# Fitting a helical minibinder to an acidic surface

An acidic protein surface poses a chemical problem: its carboxylates are well solvated, so a binder that covers them must replace the water with polar partners while still finding nonpolar surface to bury. The site here, on an NADPH-dependent FMN reductase-like domain-containing protein from Actinomycetota, is mostly helical and mixes aspartates and a glutamate with tyrosines and an isoleucine.

Target sequence: MDDRPGCTLLLGSLSASSLSRTAALCAAEYLDYMCTILWPDLESLPLFNEDVEGVESAAVTALKNDVLNSELIIIFTPEHSHGIPGALENAINWLSRPMGDGCLIDRFVAVASIGPPSQDGENVCENLVRKCGDLTDRLYPTTLRIPVVQDSGEADLGDDATIDLYDWLDDLLQFTRHFKP

Starting binder, 75 residues: SEEEEERYQRLRQMFKDLLRDELKRLRRRGKDTRAVIVRKAREVLALFRAVLERMRAGEATLETAREAVERFRRR

Backbone model:
């Protein structure tokens, strides 16, 4: 029986997404003792369109159910072209609806960016904090930004990034435990 | 206060250094599977939080923290 609250992990995409996926896997293992981990497939979502928001595909319904069954949403993303990766932004648009009654209301949201050292993740994190801050009062204000040098095809955070990730997750958990609405 | 924040950051760094040393030890022994790394991280961070709580209550110092780290390393 699993009475643990849900934690939904939202991934950015593309080749840097394997580093984001590796970080999310590490996070899932760290959080497993207290959370049920949910992994919606963002690549299967239709493109959001305001005119059809009331007609949801099975993929959109599954995404919304994962989030509604979660107390904590953690976003792991690279920075692409100084913006939010398209699949991730699309998912957040679906989660924001219906306007004023979206899925992120009363849920904690935290943002981590993983990418090369030349892109420190500040822009994508600022954009996500702004976008998600309009959708929940429980945004964790401290973003994690992990520079990773990828000199081969394998996604490996290395010891320093792993330590920083786990330290950040521990701080995030303290934030959720001591939050007062 | 700025003094409390400085002590917090020094304590935090002390425990990050401990975890780094523990990960190196696991790698040397060929025991650095993801599950083992996660368990070690939980142990180190739990100790960090326990020491931090005592320091905030005025019941421990950075020297007390160093002693706790040294005991952990000797396990």
């Amino acid at each position: 029986m699993d009475d643990r609250p849900g934690c939904t992990l939202l991934l950015g995409s593309l080749s840097a997404s394997s580093l984001s996926r590796t970080a999310a896997l590490c996070a899932a293992e760290y959080l497993d003792y207290m959370c049920t981990i949910l992994w919606p497939d963002l690549e299967s979502l239709p493109l959001f369109n305001e005119d059809v928001e009331g007609v949801e595909s099975a993929a959109v319904t599954a995404l919304k159910n994962d989030v509604l069954n979660s107390e904590l949403i953690i976003i792991f993303t690279p920075e692409h072209s100084h913006g939010i990766p398209g699949a991730l932004e699309n998912a957040i648009n679906w989660l924001s609806r219906p306007m004023g009654d979206g899925c992120l209301i009363d849920r904690f949201v935290a943002v981590a960016s993983i990418g090369p050292p030349s892109q420190d993740g500040e822009n994508v994190c600022e954009n996500l904090v702004r976008k998600c801050g309009d959708l929940t009062d429980r945004l964790y204000p401290t973003t994690l930004r992990i520079p990773v040098v990828q000199d081969s095809g394998e996604a490996d955070l290395g010891d320093d990034a792993t330590i920083d990730l786990y330290d950040w997750l521990d701080d995030l958990l303290q934030f959720t435990r001591h939050f007062k609405p | 206060s700025e003094e409390e924040e400085e002590r917090y950051q020094r304590l935090r760094q002390m425990f990050k250094d401990l975890l780094r040393d523990e990960l190196k030890r696991l790698r040397r022994r060929g025991k650095d599977t993801r599950a083992v790394i996660v368990r070690k991280a939980r142990e180190v961070l739990a100790l960090f939080r326990a020491v931090l709580e005592r320091m905030r209550a005025g019941e421990a110092t950075l020297e007390t923290a160093r002693e706790a780290v040294e005991r952990f390393r000797r396990r």

All structures and binding effects described here are predicted by computer, not measured. Each variant carries one or more swaps in the binder and is compared with the current lead, initially the starting design.

## The central contacts of both binder helices

The p.Arg12Leu/p.Leu45Tyr variant has far lower predicted affinity than the starting design. In that design, Arg12 on helix 1 forms salt bridges with target Asp167 and Asp171, while Leu45 on helix 2 lies against target Tyr30, Tyr166, Asp167 and Asp170. Leucine cannot replace those salt bridges, but the variant yields no reliable binding geometry, and neither swap can be singled out.

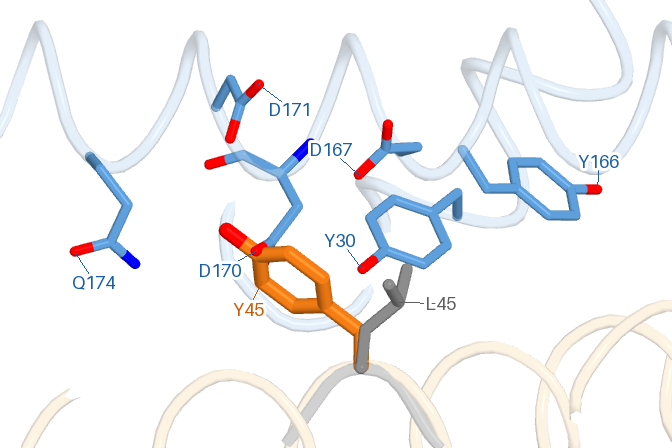
The p.Leu45Tyr swap, overlaid on the earlier pose near target Tyr30, Tyr166, Asp167 and Asp170, with the old side chain gray, the new one orange and target residues blue. Dashes in these pictures mark polar contacts in a single prediction; some don't hold up in repeat predictions, and the text doesn't count them.

With p.Arg20Ile/p.Val38Trp, the design scores far below the current lead and its placement becomes uncertain. Arg20 on helix 1 normally pairs with target Asp160 and rests on Ile163; Val38 on helix 2 sits against target Glu29, Tyr30 and Tyr166. The lost charge, crowding by tryptophan, or both could be responsible.

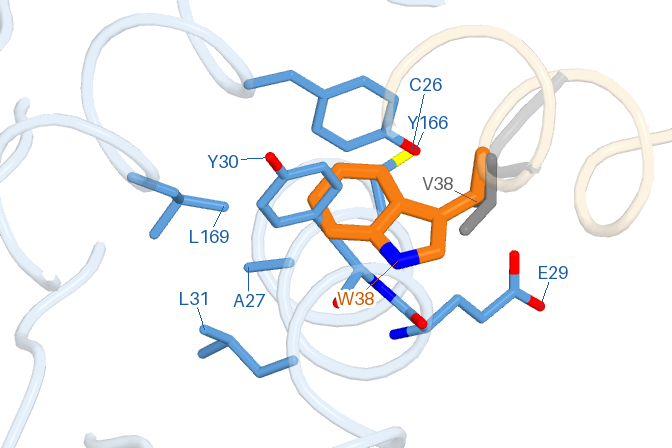
The p.Val38Trp swap, overlaid on the earlier pose beside target Glu29, Tyr30 and Tyr166.

Predicted affinity is higher for p.Leu45Phe, which becomes the current lead. The ring keeps leucine's contacts with target Tyr166, Asp167 and Asp170 but gives up Tyr30. Elsewhere, binder Tyr8 gains a hydrogen bond to target Asp171, and binder Arg49 loses its close fit against Asp170 while keeping that salt bridge. A broad, flat side chain probably covers this stretch of target helix better.

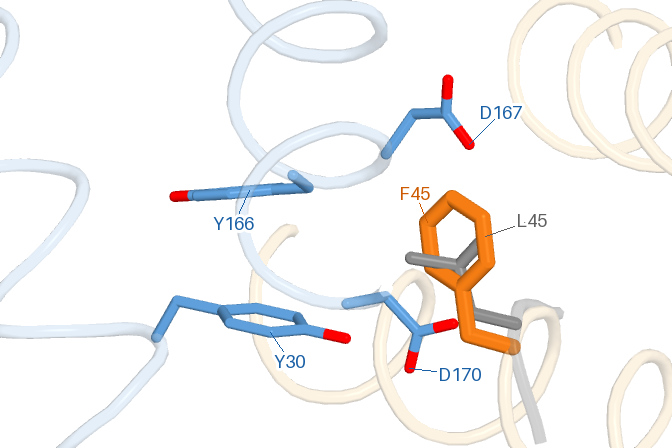
The p.Leu45Phe swap with target Tyr30, Tyr166, Asp167 and Asp170.

## The charged rim

The p.Arg34Met/p.Arg49Asn variant scores level with the current lead and is not kept. At one end of the helix 2 contact, Met34 trades a salt bridge with target Glu29 for contact with Cys26. At the other, Asn49 replaces the salt bridge to target Asp170 with hydrogen bonds to Asp170 and Gln174, and removes a positive charge near target Arg177. Binder Arg56 also gains a hydrogen bond to target Gln174. Gains and losses may cancel.

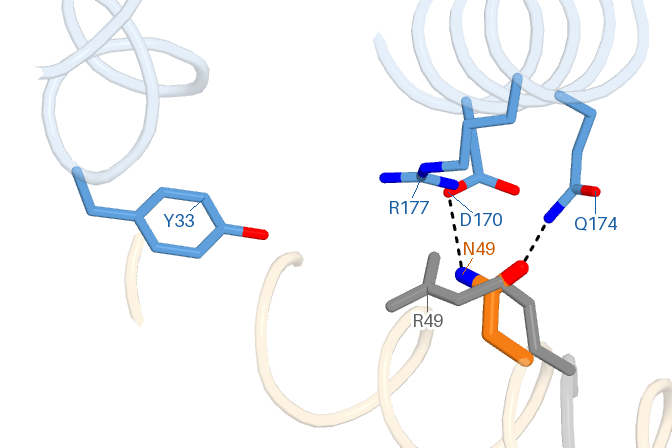
The p.Arg49Asn swap with target Asp170, Gln174 and Arg177.

On its own, p.Arg20Gln gives lower predicted affinity. Glutamine still rests on target Ile163, but offers Asp160 a neutral hydrogen bond in place of a salt bridge. This suggests that the charge itself is useful here.

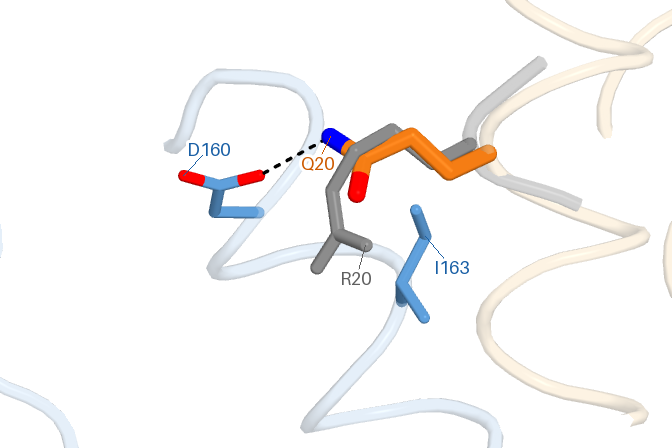
The p.Arg20Gln swap with target Asp160 and Ile163.

Next, p.Arg49Lys scores below the current lead. Arginine bridges to target Asp170 and leans on Gln174, whereas lysine only grazes Asp170. Since the neutral asparagine engaged both residues in a variant that held level, making actual polar contact seems to matter more here than simply carrying charge.

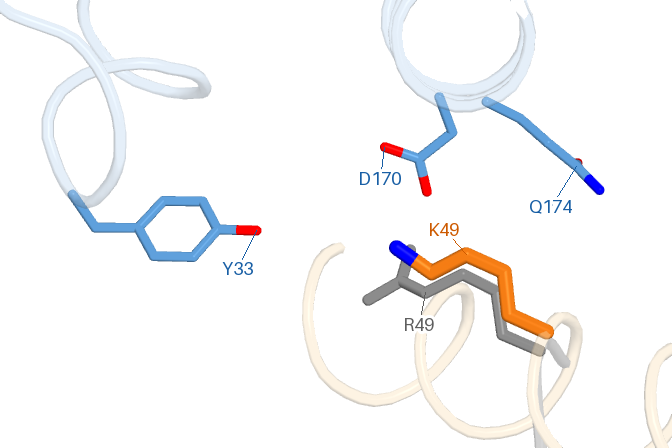
The p.Arg49Lys swap with target Tyr33, Asp170 and Gln174.

Reversing a charge on helix 1 with p.Lys24Glu leaves predicted affinity essentially unchanged, and the current lead stays. Both side chains make only glancing contact with target Asp159, probably too little for their charge to count.

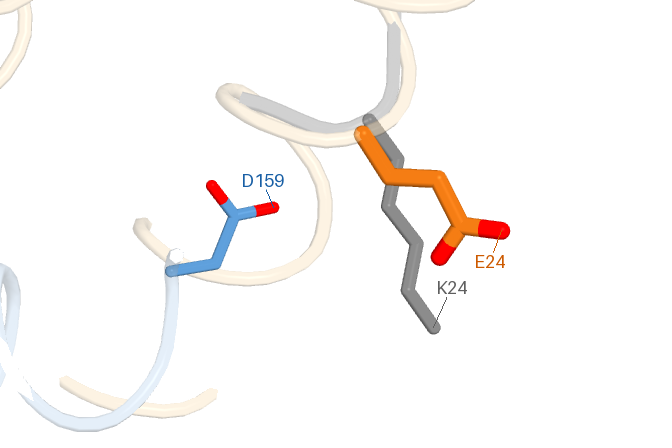
The p.Lys24Glu swap near target Asp159.

## Around the target's Asp167 and Tyr30

For p.Arg12Met, predicted affinity is far lower, and no dependable complex emerges. Methionine retains a long, flexible chain but cannot form arginine's salt bridges to target Asp167 and Asp171. As the only swap, it points to a need for positive charge at position 12. A similar loss could explain the earlier Leu12 variant without implicating Tyr45.

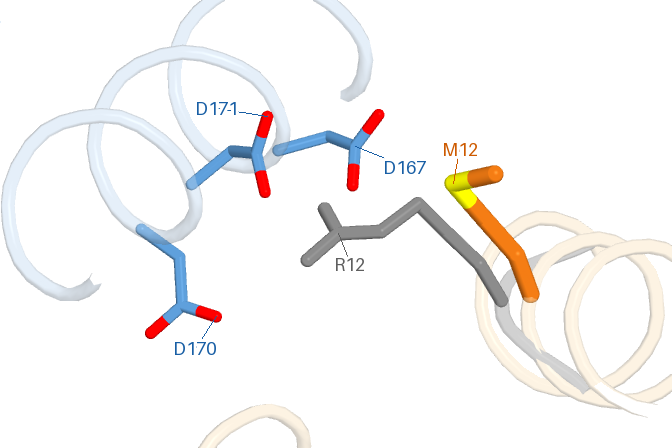
The p.Arg12Met swap, overlaid on the earlier pose near target Asp167, Asp170 and Asp171.

The helix 2 pair p.Arg42Thr/p.Phe45Lys scores far below the current lead. Arg42 hydrogen-bonds to the backbone of target Glu29 and Tyr30 and lies against Tyr30 and Tyr33; the short threonine makes no lasting contact. Lys45 gains a salt bridge to target Asp170 but abandons Tyr166 and Asp167, and binder Arg49 loses its own bridge to Asp170. The new ion pair apparently just displaces an old one, while aromatic contacts disappear.

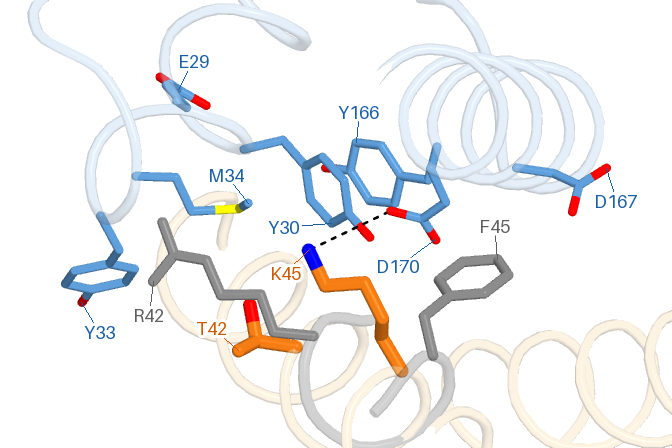
The p.Arg42Thr/p.Phe45Lys swaps with target Glu29, Tyr30, Tyr33, Tyr166, Asp167 and Asp170.

Combining p.Arg12Met/p.Arg42Asn gives far lower predicted affinity and no trustworthy arrangement of the chains. It removes both the arginine serving target Asp167 and Asp171 and the one reaching the target backbone at Glu29 and Tyr30. Met12 alone already causes such a drop, so little can be learned about Asn42.

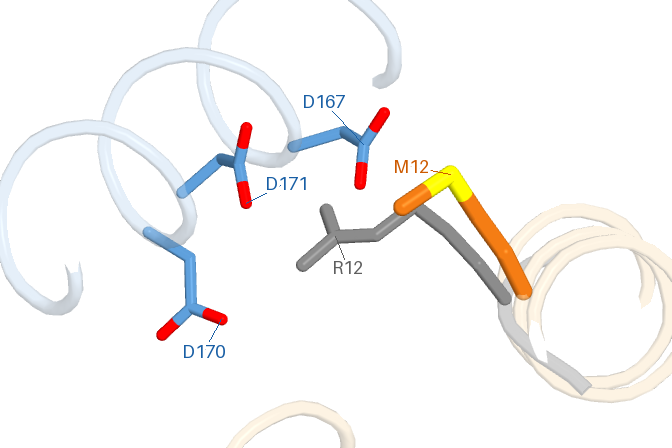
The p.Arg12Met swap in this double variant, overlaid on the earlier pose near target Asp167, Asp170 and Asp171.

The p.Arg20Trp/p.Ala41Gln variant scores far below the current lead, with its position on the target unresolved. Tryptophan cannot supply the salt bridge to target Asp160. On helix 2, Ala41 fits against target Tyr30 and Tyr166, where a longer, polar glutamine may lack room. Their separate effects are unknown.

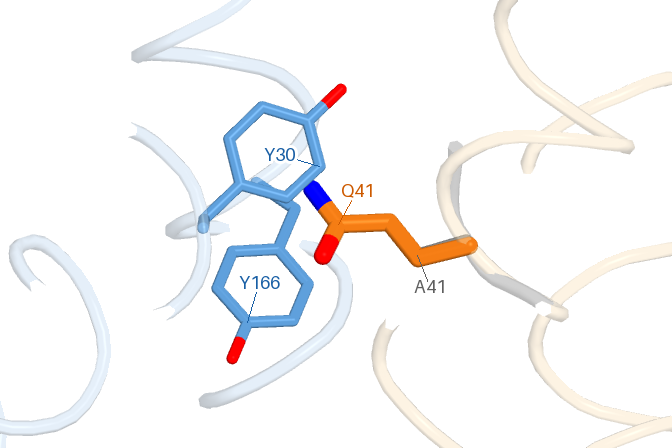
The p.Ala41Gln swap, overlaid on the earlier pose beside target Tyr30 and Tyr166.

With p.Tyr8Ala/p.Arg12Lys on helix 1, predicted affinity is higher, and the current lead now carries both swaps alongside Phe45. Ala8 gives up the hydrogen bond to target Asp171 and has no stable contact, while Lys12 preserves the salt bridges to Asp167 and Asp171. Binder Arg49 gains a bridge to target Asp171 and no longer sits close to Arg177. This rearranged charge network may explain the gain, though neither swap is tested alone.

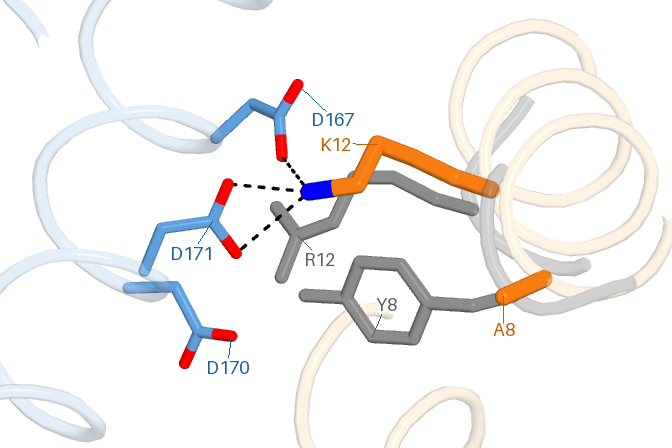
The p.Tyr8Ala/p.Arg12Lys swaps with target Asp167, Asp170 and Asp171.

## The flank from the target's Ile163 to Tyr33

The p.Leu23Phe/p.Val38Ala variant scores above the current lead and takes its place. On helix 1, Phe23 keeps leucine's contacts with target Asp159 and Ile163 and adds Thr162. Ala38 touches only target Glu29, releasing Tyr30 and Tyr166. Binder Arg34 loses its salt bridge to Glu29 but settles against target Leu25 and Cys26. Enlarging one side chain while trimming another may let the helices seat better, so the credit belongs to the pair.

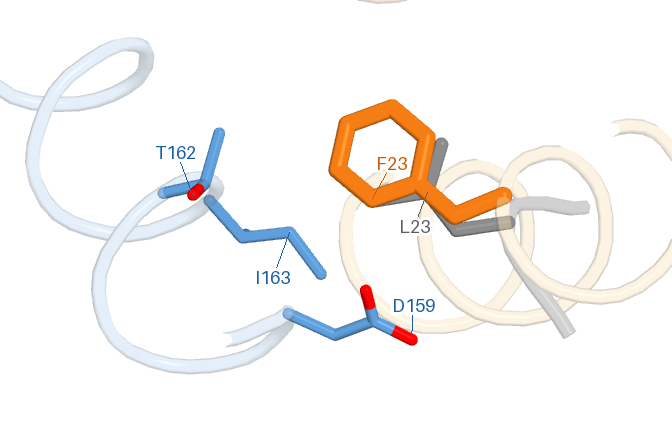
The p.Leu23Phe swap with target Asp159, Thr162 and Ile163.

Predicted affinity is about the same for p.Phe23Ile/p.Arg42His, which is not carried forward. Ile23 contacts only target Ile163. His42 keeps the hydrogen bond to the target's Tyr30 backbone and the contacts with Tyr30 and Tyr33, but drops the bond to Glu29, against which binder Arg34 also stops resting. The contacts do not explain why these losses cost so little.

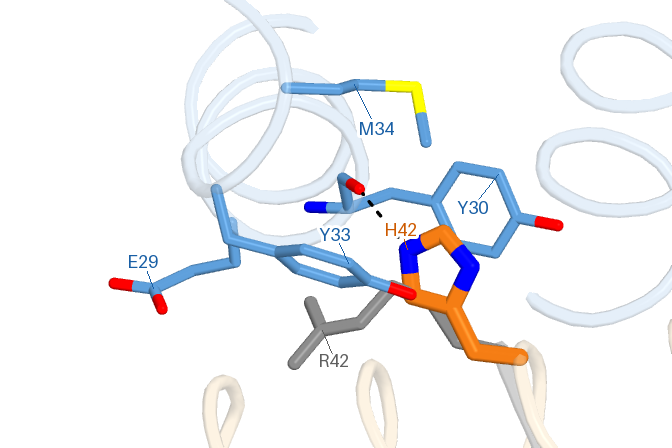
The p.Arg42His swap with target Glu29, Tyr30 and Tyr33.

For p.Phe23Gln/p.Ala38Phe, predicted affinity is far lower and the binding mode cannot be established. Glutamine puts a polar group where phenylalanine covered target Thr162 and Ile163, while a large ring replaces the methyl beside target Glu29. The result echoes the Trp38 variant and suggests limited space at position 38, although both bulky residues come with a second swap.

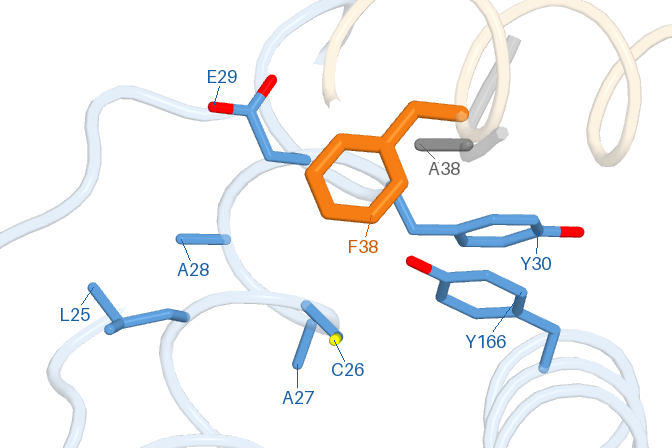
The p.Ala38Phe swap, overlaid on the earlier pose near target Cys26, Glu29, Tyr30 and Tyr166.

## What the site asks of a binder

The best design carries p.Tyr8Ala/p.Arg12Lys/p.Leu23Phe/p.Val38Ala/p.Leu45Phe. Its predicted affinity is far higher than that of the starting design, and its interface is modelled with confidence.

Final binder: SEEEEERAQRLKQMFKDLLRDEFKRLRRRGKDTRAVIARKAREVFALFRAVLERMRAGEATLETAREAVERFRRR

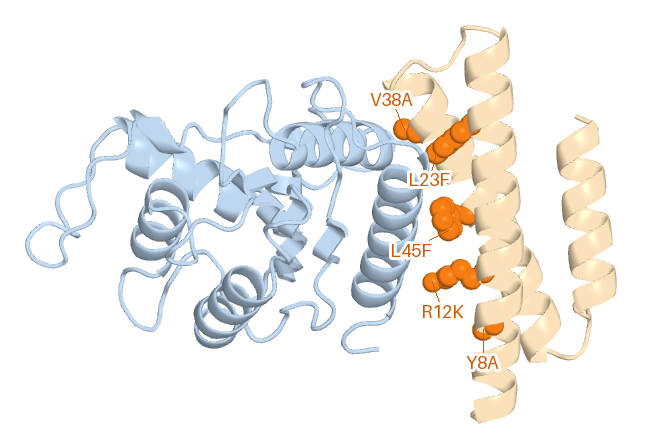
The final complex, with the target pale blue, the binder pale orange and side chains that differ from the start as orange spheres.

On helix 1, the predictions favor positive side chains facing the target's aspartates: lysine or arginine at position 12 for Asp167 and Asp171, and arginine at 20 for Asp160. Binder Lys16 and Arg27, never varied, extend this pattern to target Asp164 and Asp159. Binder Leu19 and a hydrophobic residue at 23 cover target Ile163.

On helix 2, they favor phenylalanine at 45 against target Tyr166, and small residues at 38 and 41, though the evidence on size comes from paired swaps. Position 42 suits arginine, or possibly histidine, which can hydrogen-bond to the target backbone while lying against Tyr30 and Tyr33. Position 49 suits a polar side chain that engages target Asp170 and Gln174, as arginine does.

The predictions argue most clearly against removing the charge at binder position 12 or 20 and against lysine at 49. More tentatively, they disfavor bulk at 38 or 41, and giving up the aromatic contacts at 42 and 45 for an ion pair with an aspartate that already has a partner.